# Reshaping a minibinder for a PCBER1-like protein

Target, the isoflavone reductase homolog PCBER1-like from flowering plants: FVEPAKSAYATKARIRRTIEAEGIPYTYVSSNFFAAYFLPSLSQPGGATSPPRDKVVILGDGNPKAVFNKEEDIATYIIKAVDDPRTLNKILYIRPSANALSFNDLVSLWENKIGKTLERIYVPEEQLIKQIQESSPPLNMILSIAHCVYVKGDHTNFEIEPSFGVEATTLYPDVKYTTVDEFLNQFL

Starting minibinder, 63 residues: MDVRVGEFKRKNGKTLIIIFFPDGEIIILFSRKAKKIKKILKELESSSEPLKKLEEFLRKRFN

Co-folded model of the target and the binder:
């Protein structure tokens, strides 16, 4: 991890250890990326409210997979989980398979929808780290989280350990979540 | 770090404390006995618009 995300993750770990030491019943939810925050801009800088149609910036080599969840669907999974003994004192990972996409796959999906190939500009990790160091809050936090996910693969670079984790779509197969494909249709 | 904390009273009379982190981590606590956690959260408090939508969805569903 790079700062400021590194210190934020350490602080969250301290909070979790305190909860556990106090014996407070909990469920931790890993909701991954909020679709409405990241997908309108296709994770592009500059606050765009619609995906790019000419050029797209890709952080790293574009191969690590990120996971995207519509906020309403996150809420649906939480509502189901709060009374479910299978999630008590566990981590609930919201990792729907249709919404685990590499940056390259995300761009290809969008290109297919608009019928046009975008120019892909890959930002090497070292350049991204420099941008983080040169940025002020809140941008430096946003970029350092994006580095963890798009370069280091932190949403998907691990298997869920059954002793402390469960996956939401496995627990609740009847929940119809919005796919990334479906979410992007609103920008056509 | 933008942390958002919500207290949710359920129809069954139970109370949840839900903590929202900007990276998509969420902590659900099934007890109001969180004195140490409240102190830590106070050190981290700031406003956050990106988490407001999720909190609003939960409030509609818990009420």
């Amino acid at each position: 991890f790079v700062e400021p995300a590194k210190s934020a993750y350490a602080t969250k770990a301290r909070i979790r250890r305190t909860i556990e030491a106090e014996g407070i019943p909990y469920t931790y939810v890993s909701s991954n990326f909020f679709a409405a925050y990241f997908l309108p801009s296709l994770s592009q800088p500059g606050g765009a409210t619609s995906p790019p149609r000419d050029k797209v910036v890709i952080l790293g080599d574009g191969n690590p997979k990120a996971v995207f969840n519509k906020e309403e669907d996150i809420a649906t999974y939480i509502i189901k989980a709060v009374d479910d003994p299978r999630t008590l004192n566990k981590i609930l990972y919201i990792r729907p398979s249709a919404n685990a996409l590499s940056f390259n796959d995300l761009v290809s999906l969008w290109e297919n929808k608009i019928g046009k190939t975008l120019e892909r500009i890959y930002v090497p990790e070292e350049q991204l780290i420099k941008q983080i160091q040169e940025s002020s809050p809140p941008l430096n936090m946003i970029l350092s989280i994006a580095h963890c996910v798009y370069v280091k693969g932190d949403h998907t670079n691990f298997e869920i350990e059954p002793s402390f984790g469960v996956e939401a779509t496995t627990l609740y197969p009847d929940v119809k979540y919005t796919t990334v494909d479906e979410f992007l249709n609103q920008f056509l | 770090m933008d942390v958002r904390v919500g207290e949710f009273k359920r129809k069954n009379g139970k109370t949840l404390i839900i903590i929202f982190f900007p990276d998509g981590e969420i902590i659900i606590l099934f007890s109001r006995k969180a004195k140490k956690i409240k102190k830590i959260l106070k050190e981290l408090e700031s406003s956050s618009e990106p988490l407001k939508k999720l909190e609003e969805f939960l409030r509609k569903r818990f009420n």

The site is an exposed target strand, Y26 to S30, flanked by helices. The binder's third strand pairs with it through backbone hydrogen bonds. On one side, binder helix 1 meets target I15, T18 and I19, near the positively charged K12 and R16. On the other, binder helix 2 covers target F34, A75, I78 and I79.

All structures and binding effects here are computed, not measured. Each variant is made from the working design, the best so far, and compared with it.

## I27->Y and I28->K

Is this variant's predicted binding stronger or weaker? Much weaker. Binder Y27 adds contacts with target I15 and R16, but K28 loses the isoleucine's packing against target V29 and V82. A larger ring or a positive charge may fit poorly along the paired strands. The starting design stays.

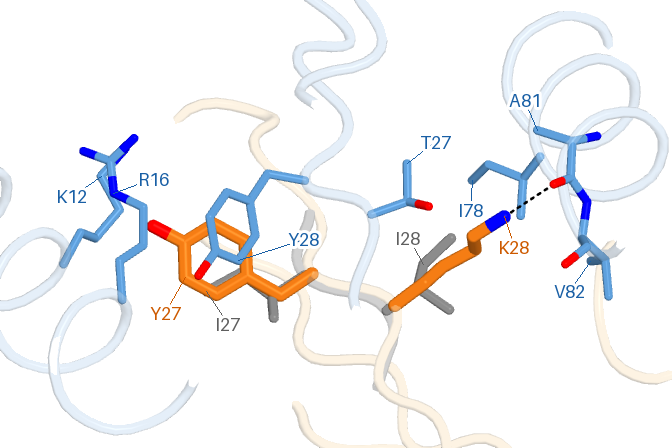
I28->K and I27->Y, old side chains gray and new ones orange, with target residues including R16, T27, Y28 and V82 in blue. Dashes in these pictures mark polar contacts in a single prediction; only those that persist from model to model count as bonds in the text.

## F21->Y and F57->R

True or false: these substitutions change predicted binding very little. True. Binder Y21 keeps target K12 but loses I15, while R57 keeps target E72 but loses E71. Those lost contacts appear dispensable, and neither substitution is kept.

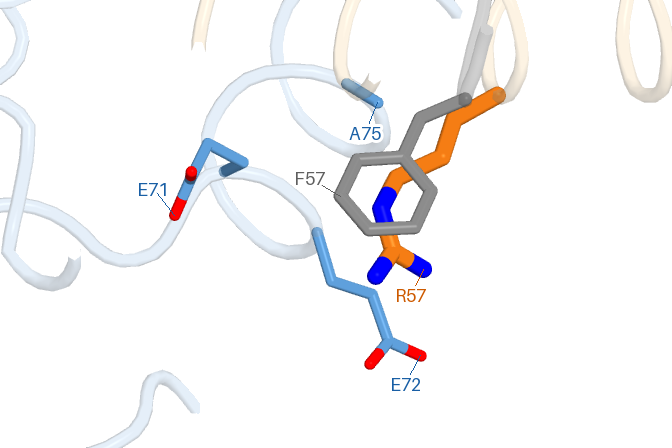
F57->R beside target E71, E72 and A75.

## I28->V and F57->P

Would this pair be expected to mature affinity? No, it stays about flat. Binder V28 loses its packing but retains the backbone hydrogen bond to target T27, and P57 only grazes target E72 and A75. Neither original side chain seems essential. The working design stands.

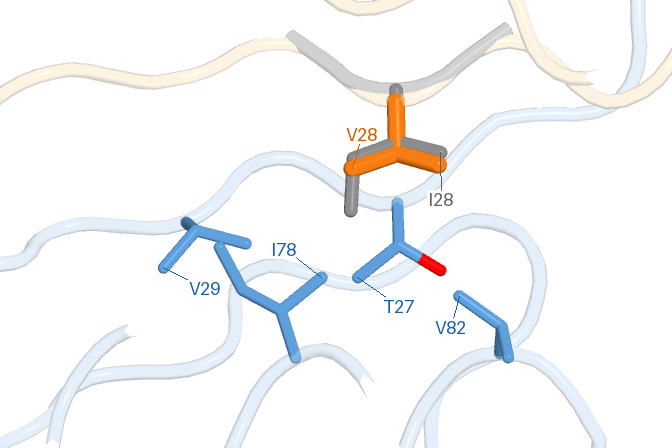
I28->V beside target T27, V29, I78 and V82.

## R10->E and I27->V

Stronger or weaker: which describes the modelled binding? Weaker, so the pair is dropped. Binder E10 replaces a salt bridge to target D83 with neighbouring negative charges, and the shorter V27 no longer reaches target I19. Either change could explain the decline.

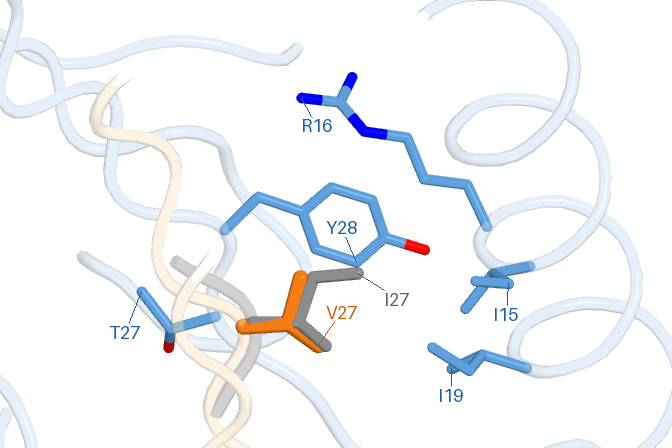
I27->V beside target I19 and Y28.

## P22->E and P50->I

True or false: predicted binding hardly moves with this pair. False; it improves. Binder P50 touched only target Y37, whereas I50 also packs against target F34, A36 and E71. Binder E22 gains a contact with target I145. Fuller coverage of the aromatic patch plausibly helps, though the two effects cannot be separated. Both substitutions enter the working design.

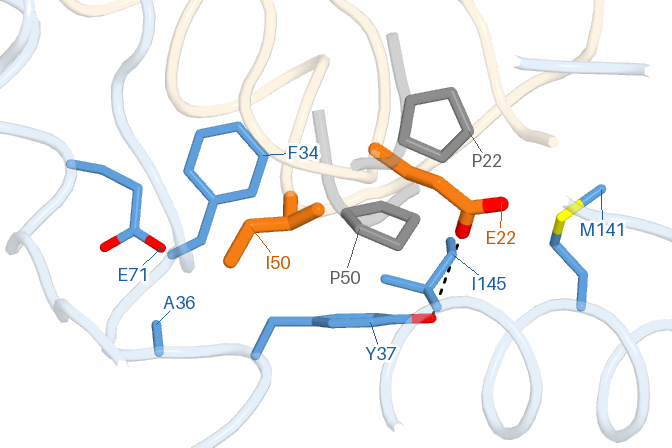
P50->I and P22->E with target F34, A36, Y37, E71 and I145.

## F21->L and E25->R

Do these substitutions mature predicted affinity? No, they erode it severely and are discarded. Binder L21 still touches target K12. However, binder E25 formed salt bridges with target K12 and R16, and R25 confronts both with another positive charge. Repulsion is the likely cause.

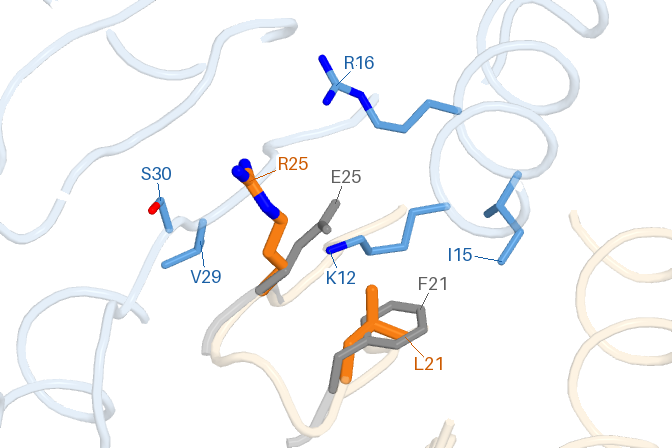
E25->R and F21->L near target K12, I15 and R16.

## I40->F and L58->I

Is computed binding stronger or weaker here? Stronger, and both substitutions carry forward. Binder F40 keeps target I15, while I58 keeps target A75 and I78 but loses I79. Nearby, binder L54 gains target E71 and binder R61 gains target A75. Helix 2 may sit better, but the contacts offer no clear explanation.

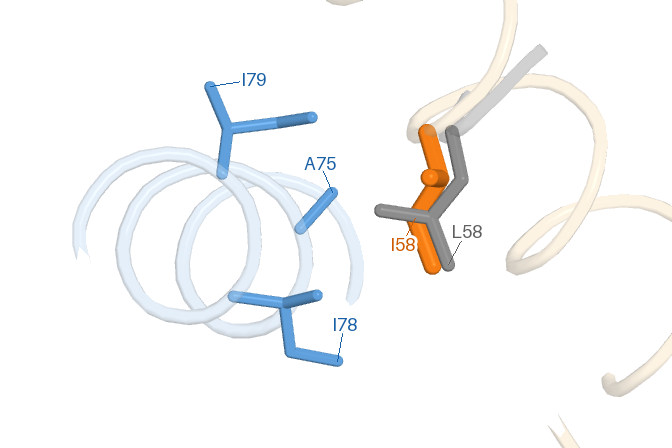
L58->I beside target A75, I78 and I79.

## A34->V and I37->Y

True or false: this variant is predicted to bind much like the working design. False; binding deteriorates. Binder V34 makes fuller contact with target I24, but Y37 trades packing against target T18 and I19 for a hydrogen bond to target E22. The bulky, partly polar ring may suit this surface less well. Neither is kept.

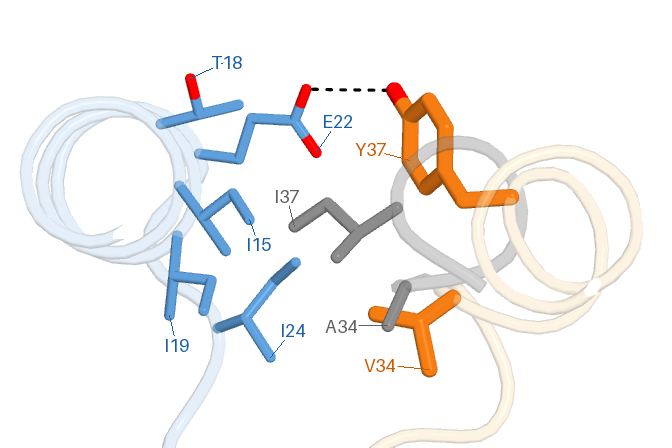
I37->Y and A34->V near target T18, I19, E22 and I24.

## I28->E and F62->K

Would this count as an affinity-maturing change? No, predicted affinity is roughly level. Binder E28 retains the backbone hydrogen bond and packing against target T27 and V29, losing V82. Binder K62 touches target I79 as the phenylalanine did. Their carbon chains may partly stand in for the hydrophobic originals. The working design is unchanged.

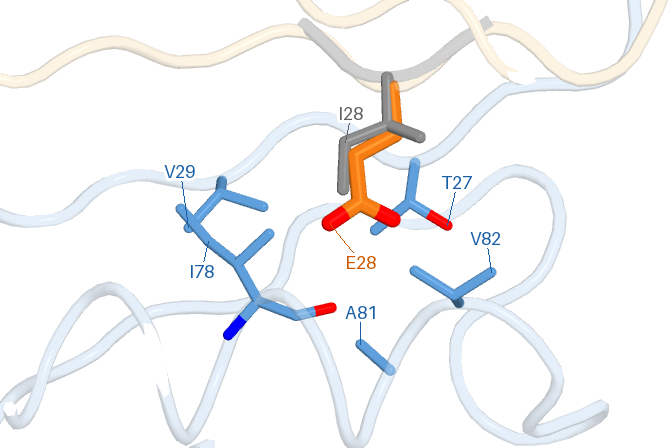
I28->E beside target T27, V29 and V82.

## L29->F and L51->V

Pick the word for this variant's predicted binding: stronger or weaker? Weaker. Binder F29 adds target Y26, and V51 keeps target F34. Elsewhere, binder E25 loses its salt bridge to target K12, and binder I27 loses target I19. The larger ring may displace its strand neighbours. The pair is dropped.

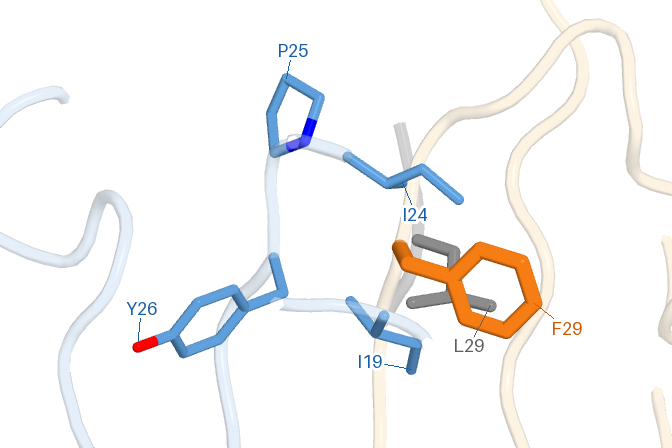
L29->F beside target I19, I24, P25 and Y26.

## F57->R and F62->R

True or false: two arginines make little difference to modelled binding. False; it worsens, and neither stays. Binder R57 loses target E71 but forms a salt bridge with E72, while R62 keeps target I79. F57->R was tolerated in an earlier pair, which points tentatively to R62 or the combination.

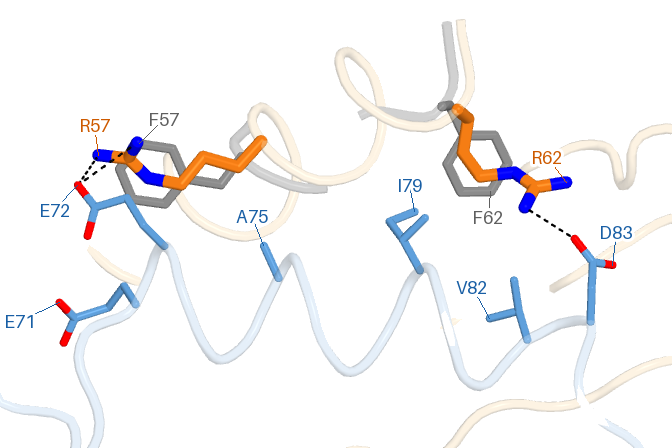
F57->R and F62->R near target E71, E72 and I79.

## I28->A and A34->K

Is this pair expected to mature affinity? No, it erodes it sharply and is set aside. Binder A28 loses packing against target T27, V29 and V82, and K34 loses the alanine's glancing contact with target I24. Binder V28 shed the same packing harmlessly, so that loss alone seems insufficient. The broken salt bridge between binder E25 and target K12 may contribute.

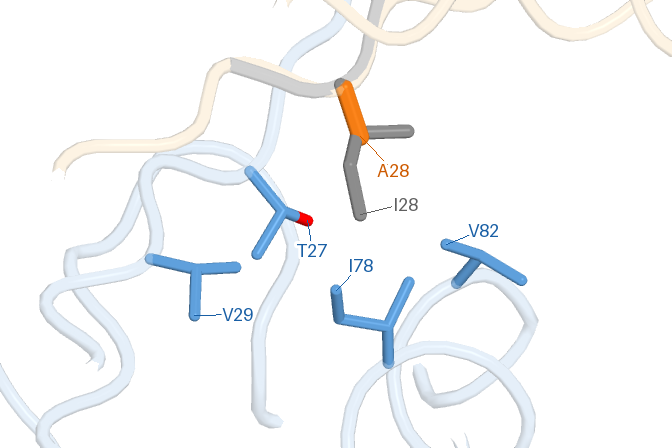
I28->A beside target T27, V29, I78 and V82.

## R10->I and F62->Y

Does predicted binding come out stronger or weaker? Weaker, so the working design stands. Binder Y62 keeps target I79, but I10 cannot form the salt bridge to target D83. Although binder K14 picks up that partner, both variants that replace R10 fare worse, suggesting the arginine is useful.

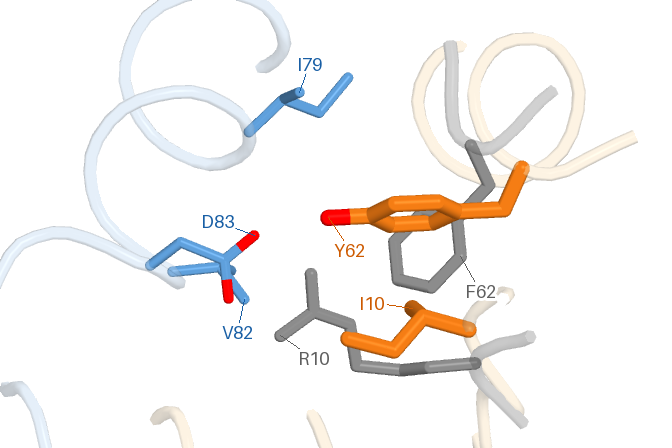
F62->Y and R10->I near target I79, V82 and D83.

## E22->Y and L41->H

True or false: computed binding is nearly unaffected. False; it declines. Binder Y22, like the glutamate, only skims the target, while H41 presses closer to target I15. A polar histidine may be unwelcome against that hydrophobic side chain, and binder F62 also loses target I79. Neither substitution is retained.

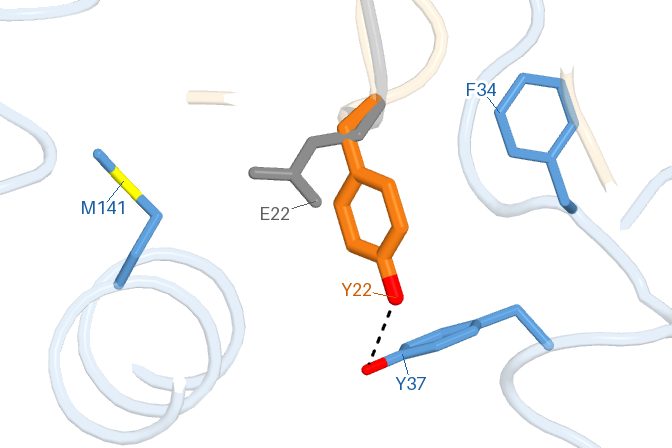
E22->Y near target F34, Y37 and M141.

## I37->D and R61->Y

Would these substitutions mature affinity in the prediction? No, it falls steeply, and both are discarded. Binder D37 gives up packing against target T18 and I19 and brings a negative charge near target E22. Binder Y61 loses the hydrogen bond to target T76 and contact with A75. Both changes plausibly hurt.

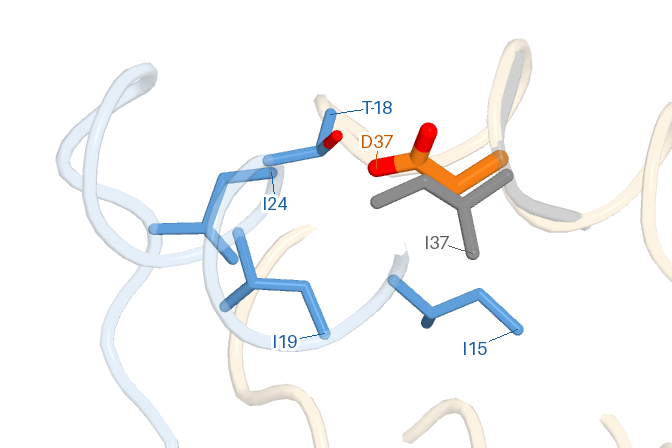
I37->D near target I15, T18, I19 and I24.

## V3->I and E43->L

Which fits the expected binding, stronger or weaker? Stronger, and both substitutions are adopted. Neither position makes lasting contact with the target before or after, so direct contacts do not explain the gain. Binder K33 and A34 now rest against target I24, perhaps reflecting a shift in helix 1.

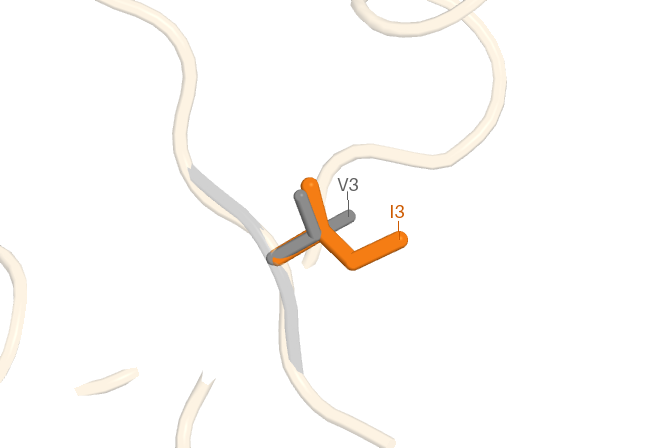
V3->I, with no target residue near enough to show.

## The resulting design

The best design carries V3->I, P22->E, I40->F, E43->L, P50->I and L58->I. It is predicted to bind far better than the start, with a confidently modelled interface.

Its sequence: MDIRVGEFKRKNGKTLIIIFFEDGEIIILFSRKAKKIKKFLKLLESSSEILKKLEEFIRKRFN

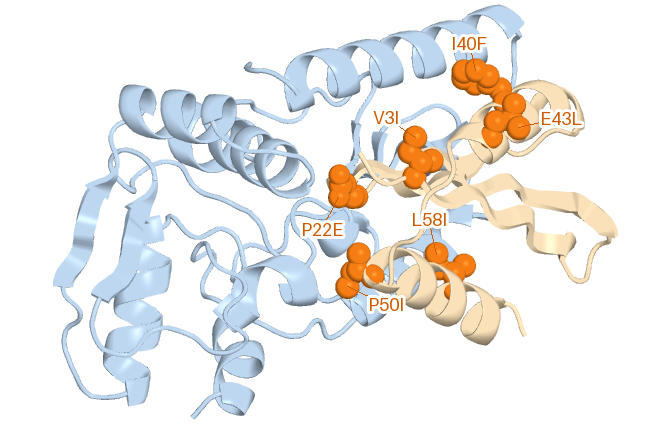
The whole complex, target pale blue and binder pale orange, with substituted side chains as orange spheres.

## What this target wants from a binder

The predictions favor a strand-pairing core, with the backbones of binder G24, I26, I28 and F30 bonding to target S31, V29, T27 and P25. Around it, they favor complementary charges: acidic binder E25 facing target K12 and R16, and basic binder R10 facing target D83.

They also favor hydrophobic packing on both flanks. Binder I27, L29 and I37 gather around target I19, while binder I50, L51, L54 and I58 cover the surface formed by target F34, Y37, A75 and I78. Binder position 57 appears permissive, and position 28 tolerates valine or glutamate, although variants with lysine or alanine there fare much worse.

Because the substitutions come in pairs, single-position lessons remain inferences. The predictions argue most clearly against reversing the charge at binder positions 10 or 25, placing an acid at 37, or putting aromatic rings at 27, 29 or 37.